Q: The target is a type II toxin-antitoxin system VapC family toxin from Nocardioides.

Target sequence: MPRRHLRALETWLMRRLILDSDVLLFGFGAPHRWQAHTKRIIVAAERRELELHLSVEALQEFLFHRMRRTPRGLALAQLRTVEDIAHAHPFDAAVWQRTRHLIATTSIRGRDAIHAATALEHGFTEIVTGDEAFAAVPGLTPVTPDRLNL

Starting binder: MLPEIQKLAQKVRKQLKAAGNDNKKLLKILRKLRKQLRKIFKKYLKAGSVSPPEARYYFEFMKVVNEVIKYLEQ

In silico complex, binder last:
């Protein structure tokens, strides 16, 4: 099978997860009840058993959080670890238009609307999060890390 | 609709991995996937439950499936 067709098909067949920033942070911060679950997601992505997806906004939130808790160099090293294994989706005009729509029509707040809009624009029906507020978004179901079957 | 398609895709990924380089088995698995994708889409479309992003996802996935089937039929 030609490598191009095989790679395209494999991408469509591979399990994909999109996370909010808080779930991503559980793998790098202080002990948390879902820390082990986040670490398993990261390992699975490293092994190409799933594709890890994020908004660029989630990367920004990750970096700012780590910089407040660790030296800048270590925070950037942790960011590189995430960037090496994750597909980061840009905050472009399409994501902005959907973000604006979600804010106008649902109770979702601020940057969570960006994560939800990113998920919807890229064909996700679930977002891995501990925040039930995402349930207000039509077409998107929040899933806690412990409910993932990895 | 998309959760059902994604669950089917994960099952098919395992089947294709097990089939290895056996083009006959690959073709059989992919033709079944194509039929199942069409059935799922028709079900949700008749129910009025397909959004534009969901339809876009389905048609793009089906395009890739058809391209691989065409290649294997050579």
């Amino acid at each position: 099978m030609p490598r191009r067709h095989l790679r395209a098909l494999e991408t469509w067949l591979m399990r994909r997860l999109i996370l909010d920033s808080d779930v991503l942070l559980f793998g790098f911060g202080a002990p948390h009840r879902w820390q082990a679950h986040t670490k398993r997601i990261i390992v699975a992505a490293e092994r190409r058993e799933l594709e890890l997806h994020l908004s660029v906004e989630a990367l920004q939130e990750f970096l700012f959080h780590r910089m407040r808790r660790t030296p800048r160099g270590l925070a950037l090293a942790q960011l590189r670890t995430v960037e090496d294994i994750a597909h980061a989706h840009p905050f472009d005009a399409a994501v902005w238009q959907r973000t604006r729509h979600l804010i106008a029509t649902t109770s979702i707040r601020g940057r969570d609307a960006i994560h939800a809009a990113t998920a919807l624009e890229h064909g996700f029906t679930e977002i891995v999060t501990g925040d039930e507020a995402f349930a207000a978004v039509p077409g998107l179901t929040p899933v806690t890390p412990d409910r993932l079957n990895l | 609709m998309l959760p059902e398609i994604q669950k089917l895709a994960q099952k098919v990924r395992k089947q294709l991995k097990a089939a290895g380089n056996d083009n006959k088995k690959l073709l059989k698995i992919l033709r079944k996937l194509r039929k199942q994708l069409r059935k799922i889409f028709k079900k949700y479309l008749k129910a009025g439950s397909v959004s534009p992003p969901e339809a876009r996802y389905y048609f793009e996935f089906m395009k890739v499936v058809n391209e691989v089937i065409k290649y294997l039929e050579q």

All structures and binding effects here are computed, and none has been measured.

What does Arg13Ser/Pro53Ala/Arg56Tyr do to the binder?

A: It is predicted to weaken binding, and no reliable complex emerges. In the binder's first helix, Arg13 originally forms a salt bridge with target Glu10 and a hydrogen bond to the target Arg48 backbone, which serine is probably too short to keep. Pro53 and Arg56, in the third helix, only graze the target.

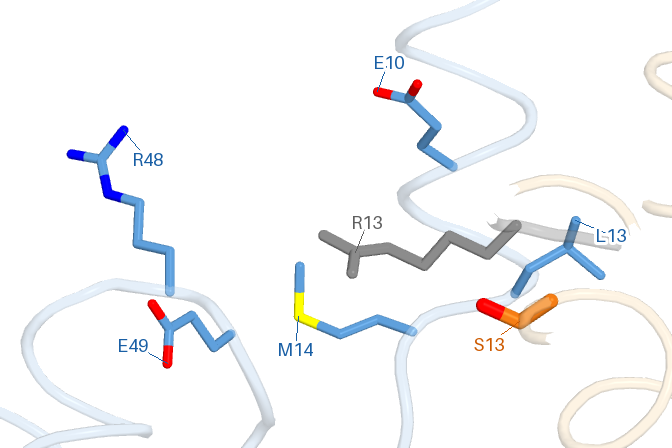
Arg13Ser near target Glu10, Leu13 and Arg48, with the old side chain gray, the new orange and target residues blue. In every panel, a dashed line is a polar contact in that particular model; the text goes by what most predictions agree on, which may be fewer bonds.

Q: Back on the starting design, what about Leu33Phe/Tyr57Arg/Val68Thr?

A: The modelled interaction gets much stronger, and this becomes the template. In the second helix, Phe33 packs against target Leu13, which leucine hardly reached. In the third, Thr68 keeps valine's packing while adding a hydrogen bond to the target His5 backbone. Arg57 retains contact with target Trp12 and reaches target Arg16, despite their like charges. Binder Met1 also gains a backbone hydrogen bond with target Gly123. No single replacement can take the credit.

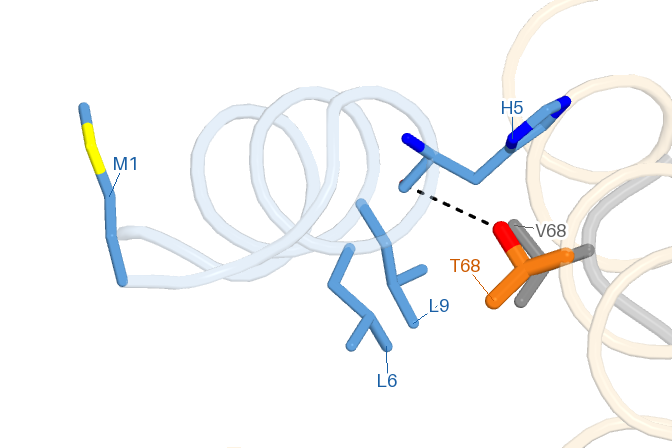
Val68Thr beside target His5, Leu6 and Leu9.

Q: And Lys42Arg/Glu54Gln/Tyr71Ala?

A: This is a better predicted binder and the new template, though the contacts do not explain why. Position 42, in the second helix, stays off the target. In the third, Gln54 and Ala71 meet target Gly123 and His5 respectively, as their predecessors did.

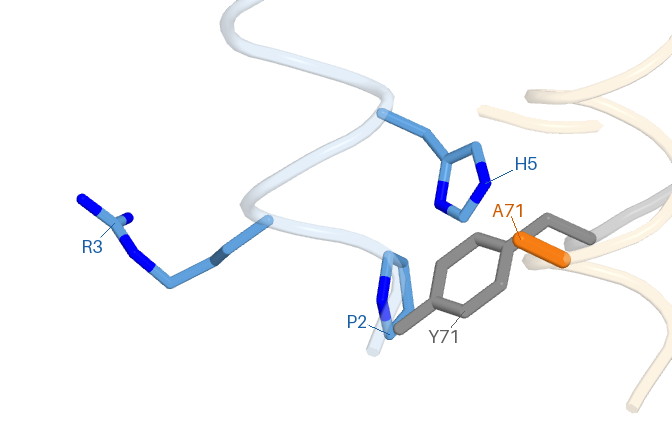
Tyr71Ala near target Pro2, Arg3 and His5.

Q: What comes of Ala9Asp/Phe33Asp/Arg57Tyr?

A: The calculation strongly disfavors it and finds no dependable binding arrangement. Ala9, in the first helix, and Phe33 both lie against target Leu13 in the template, so the aspartates probably force charge onto a hydrophobic patch.

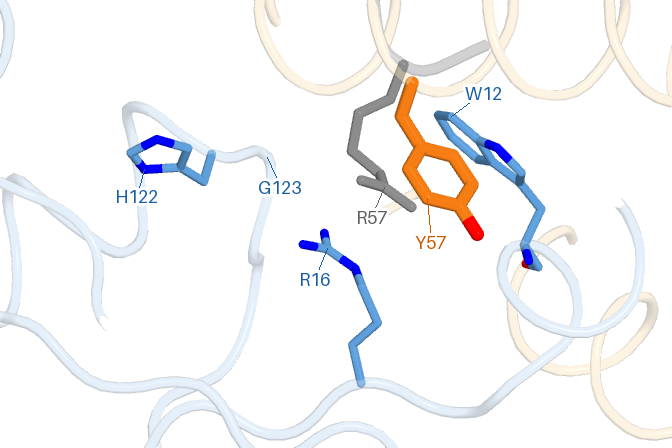
Arg57Tyr laid onto the template's pose, near target Trp12 and Arg16.

Q: How does Arg13Lys/Arg57Asn/Phe61Arg fare?

A: It is expected to be a much weaker binder. Lys13 loses arginine's salt bridge and backbone hydrogen bonds, and Asn57 leaves target Trp12 and Arg16. In the third helix, Arg61 hydrogen-bonds to the target Trp12 backbone, but gives up phenylalanine's packing on target Leu13 and brings positive charge near target Arg16.

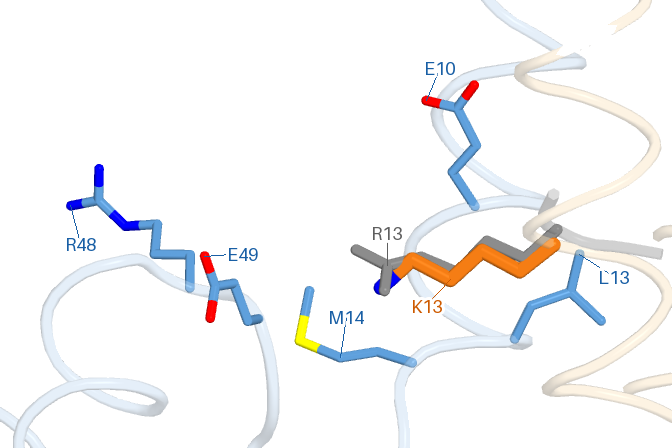
Arg13Lys near target Glu10, Arg48 and Glu49.

Q: What about Gln6Ser/Leu26Ala/Phe59His?

A: The calculation favors it, making it the template. Gln6 in the first helix and Leu26 in the second only brushed target Arg16 and Leu6 respectively. Their smaller successors make no lasting contact, nor does position 59 in the third helix, so the contacts leave the gain unexplained.

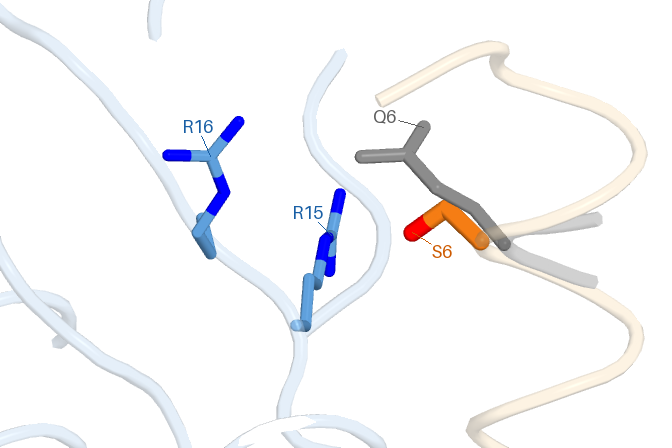
Gln6Ser near target Arg15 and Arg16.

Q: And Asn23His/Val64Leu/Glu67Phe?

A: The modelled interaction gets weaker. His23, in the second helix, packs on target Pro2. In the third, Leu64 adds target Ala8 to valine's contacts, while Phe67 still only skims target His5. However, binder Thr68 loses its hydrogen bond, perhaps because the added bulk shifts the helix.

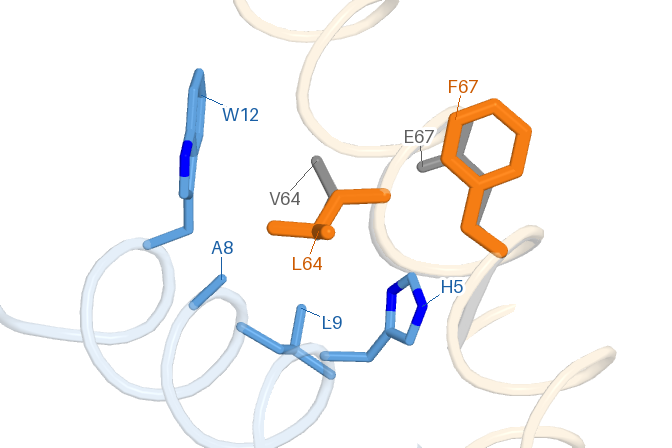
Val64Leu/Glu67Phe beside target His5, Ala8, Leu9 and Trp12.

Q: What does Leu2Ala/Glu60Asp/Glu67Lys do?

A: Predicted binding is about the same, and the template stays. Asp60, in the third helix, packs on target Trp12 as glutamate did. Ala2, in the opening loop, and Lys67 have only marginal contact. Binder Met1 loses its hydrogen bond, apparently at little net cost.

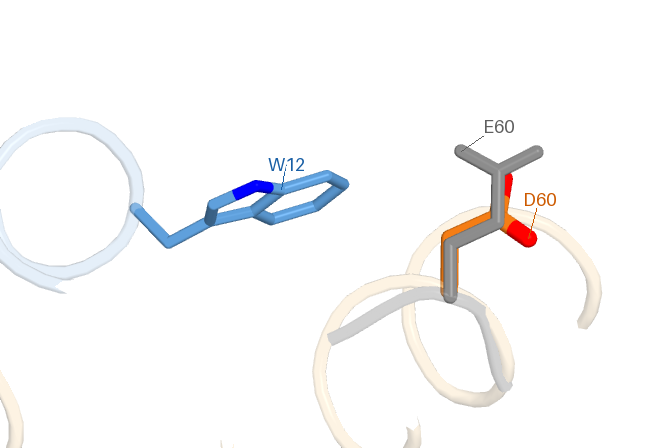
Glu60Asp against target Trp12.

Q: How about Pro3Ala/Lys17His/Phe33Leu?

A: This is a far poorer predicted binder. His17, in the first helix, gains a hydrogen bond to target Glu10, but Leu33 largely loses the ring's contact with target Leu13. Ala3 drops proline's light touch on target Thr125, and binder Met1 and Gln54 leave target Gly123. Lost packing may outweigh the new bond.

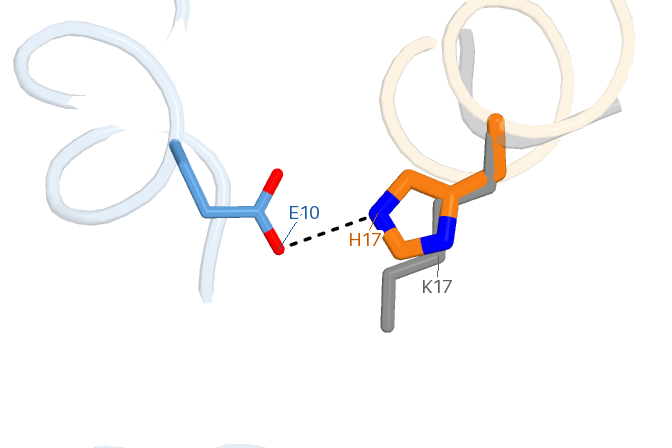
Lys17His beside target Glu10.

Q: And Pro3Asp/Asn23Asp/Arg57Tyr?

A: It is predicted to weaken binding sharply. Asp23 gains a salt bridge with target Arg3, and Tyr57 keeps arginine's packing partners. But Asp3, at the start of the first helix, sits near target Glu126, and repulsion might explain why binder Met1 and Gln54 lose target Gly123.

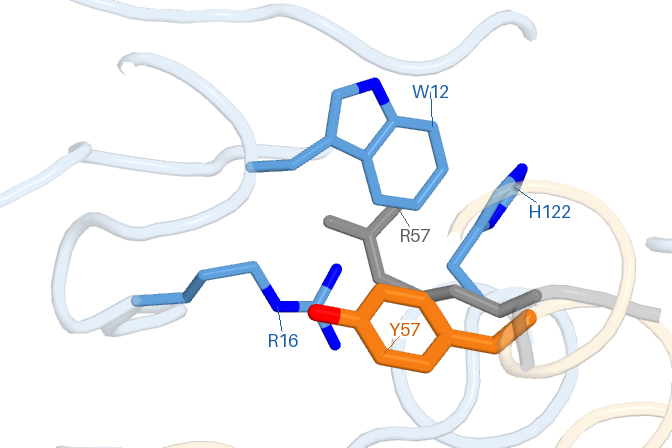
Arg57Tyr near target Trp12, Arg16 and His122.

Q: What happens with Leu2Phe/Pro53Glu/Ala71Gly?

A: The modelled interaction gets much weaker. Glu53 trades proline's packing on target Leu120 and Glu121 for a salt bridge with target Arg98, and may be repelled by that glutamate. Gly71 retains little contact with target His5, Phe2 adds little, and binder Arg13 loses its salt bridge.

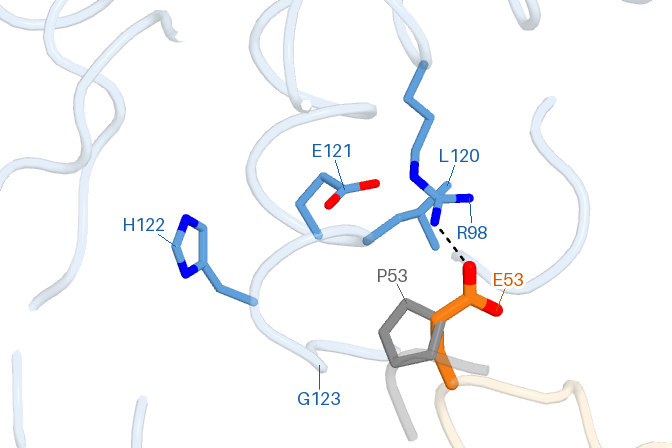
Pro53Glu near target Arg98, Leu120 and Glu121.

Q: What about Arg13Lys/Arg57Gln/Glu67Arg?

A: The calculation disfavors it. Gln57 keeps target Trp12 and hydrogen-bonds to the target His122 backbone, while Arg67 remains peripheral. Lys13 holds only target Leu13, suggesting that positive charge cannot substitute for arginine's reach and branched hydrogen-bonding tip.

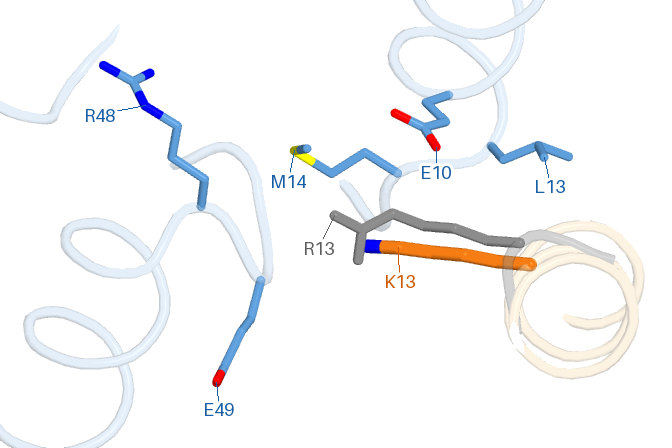
Arg13Lys near target Glu10, Leu13 and Arg48.

Q: And Ala9Val/Gln10Ala/Glu67Asp?

A: A weaker binder is expected. Val9 still packs on target Leu13, and Asp67 stays marginal. Ala10, in the first helix, loses glutamine's contact with target Arg15, a plausible cost.

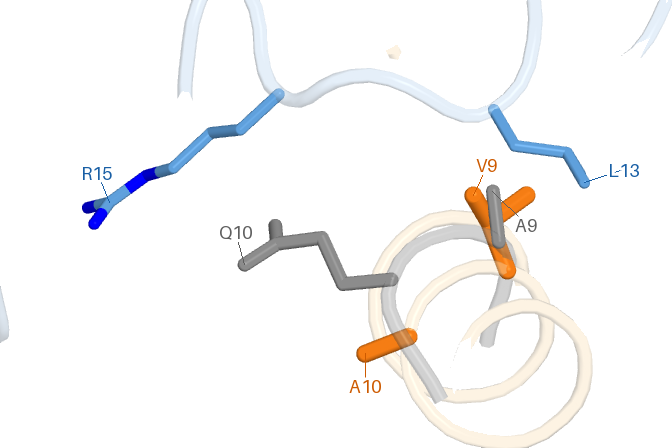
Ala9Val/Gln10Ala beside target Leu13 and Arg15.

Q: How does Ser6Leu/Gln10Trp/Val64Tyr fare?

A: It is strongly disfavored by the calculation. Leu6 finds no partner and Trp10 keeps target Arg15, but Tyr64 loses valine's contact with target Leu9. Binder Val12 leaves target Leu13 and binder Arg13 loses its salt bridge, suggesting that the large rings disturb the fit.

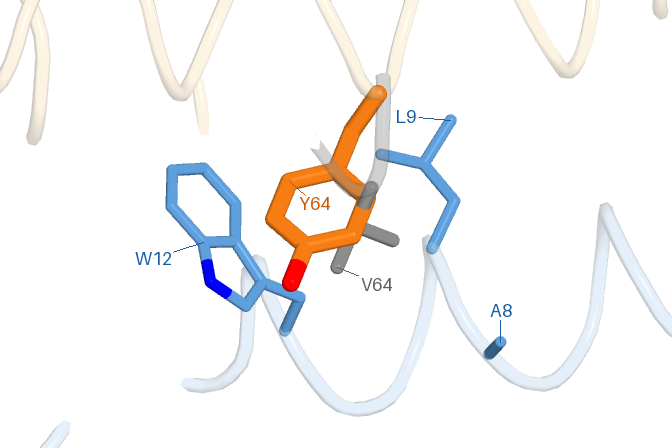
Val64Tyr near target Ala8, Leu9 and Trp12.

Q: What comes of Ala9Gly/Gln10Tyr/Arg13Lys?

A: Predicted binding weakens greatly. Gly9 and Lys13 scarcely reach target Leu13, Tyr10 loses target Arg15, and arginine's polar bonds disappear. Glycine may also loosen the first helix.

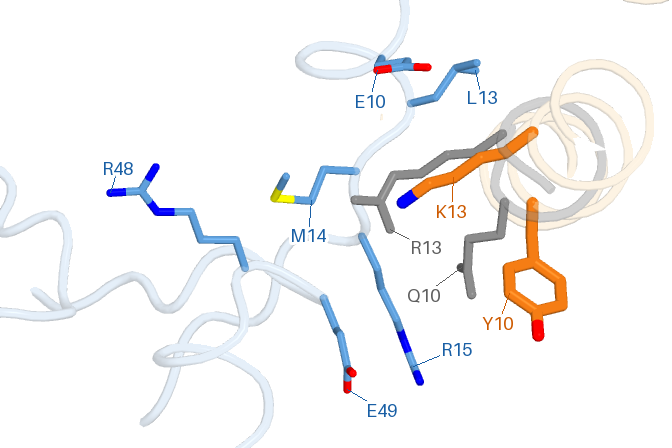
Arg13Lys/Gln10Tyr near target Glu10, Leu13 and Arg15.

Q: And Lys17Asp/Asn21Asp/Arg57Lys?

A: This is a much poorer predicted binder, with no trustworthy placement on the target. Lys17 lies near target Glu10 in the template, so aspartate there may be repelled. Asn21, in a loop, has no steady contact to lose, and whether Lys57 keeps arginine's packing is unknown.

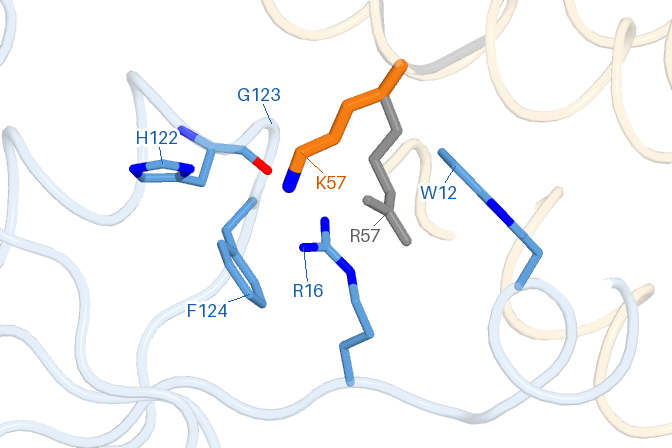
Arg57Lys laid onto the template's pose, near target Trp12 and Arg16.

Q: What about Arg13Met/Leu16Ala/Leu30Ala?

A: It is expected to be a far weaker binder, and its position on the target is uncertain. Methionine cannot form arginine's salt bridge. The alanines remove leucines that pack on target Leu9 from the second helix (Leu30) or brush it from the first (Leu16), and may also hollow the binder's core.

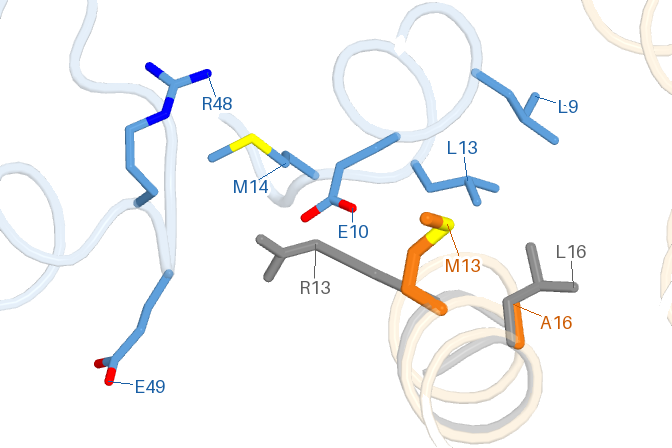
Arg13Met/Leu16Ala laid onto the template's pose, near target Leu9, Glu10 and Leu13.

Q: What does Pro3Asp/Arg57Tyr/Glu60Lys do?

A: The modelled interaction weakens greatly. Tyr57 and Lys60 preserve the packing on target Trp12, but Asp3 again approaches target Glu126, and binder Met1 and Gln54 again leave target Gly123. Binder Arg56 also nears target Arg98, so charge repulsion may contribute.

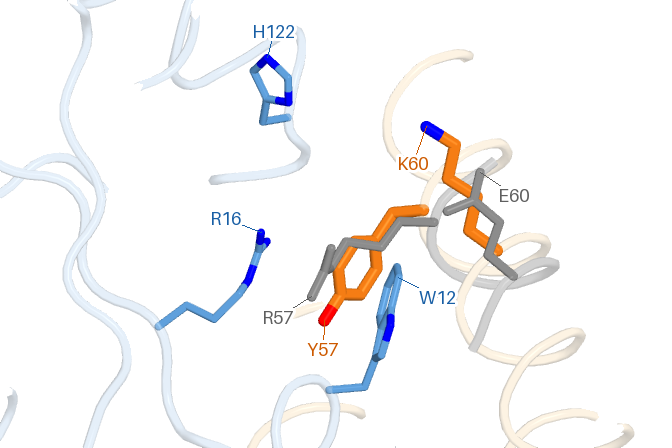
Arg57Tyr/Glu60Lys beside target Trp12 and Arg16.

Q: And Arg13Ile/Leu30Val/Phe61Met?

A: The calculation strongly disfavors it. Val30 and Met61 keep their predecessors' hydrophobic partners, but Ile13 retains only target Leu13, with no polar bonds. Neighboring binder Gln10 and Val12 lose their packing too, as though the first helix has slipped.

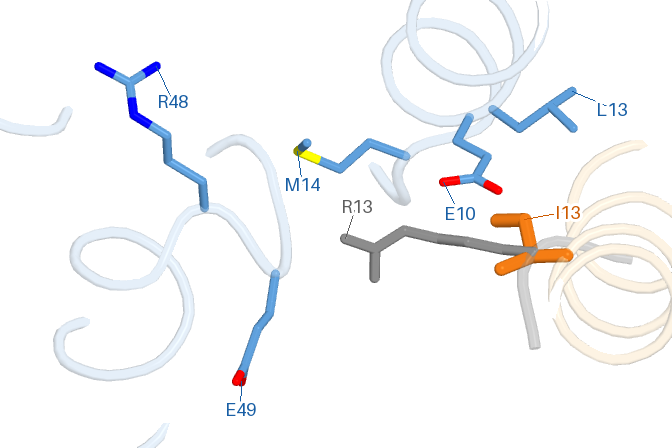
Arg13Ile near target Glu10, Leu13 and Arg48.

Q: Which design is best overall?

A: The template carrying Leu33Phe/Tyr57Arg/Val68Thr, Lys42Arg/Glu54Gln/Tyr71Ala and Gln6Ser/Leu26Ala/Phe59His. It is a far better predicted binder than the start, with a confidently modelled interface.

Final binder: MLPEISKLAQKVRKQLKAAGNDNKKALKILRKFRKQLRKIFRKYLKAGSVSPPQARRYHEFMKVVNETIKALEQ

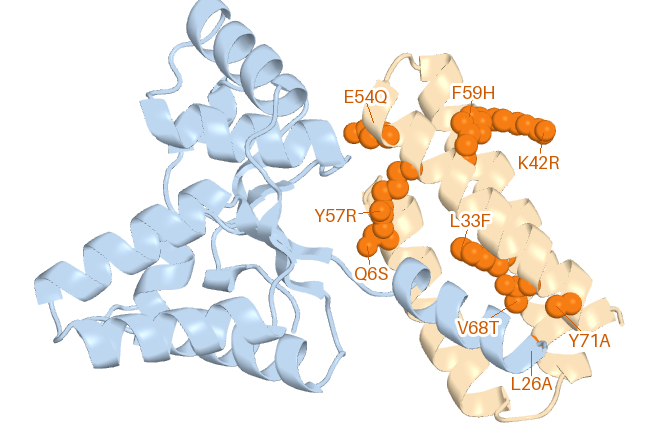
The final complex, with the target pale blue, the binder pale orange and side chains that differ from the start as orange spheres.

Q: What does this target want from a binder?

A: The predictions favor hydrophobic cover for target Leu9, Trp12 and Leu13: small Ala9, aliphatic Val12, Leu30 and Val64, and aromatic Phe33 and Phe61 on the binder. They favor arginine at binder position 13, bonding to target Glu10 and the Arg48 backbone; every step replacing it is disfavored.

Around this center, the favored design has Gln10 on target Arg15, Arg57 across target Trp12 and Arg16, Thr68 bonded to the target His5 backbone, and Pro53 and Gln54 against target Leu120 and Gly123 respectively.

The predictions argue against charge facing target Leu13, acidic residues near target Glu10, Glu121 or Glu126, extra bulk at binder positions 10 and 64, and a new polar bond gained at the expense of packing. Since replacements always come in groups, each preference remains an inference.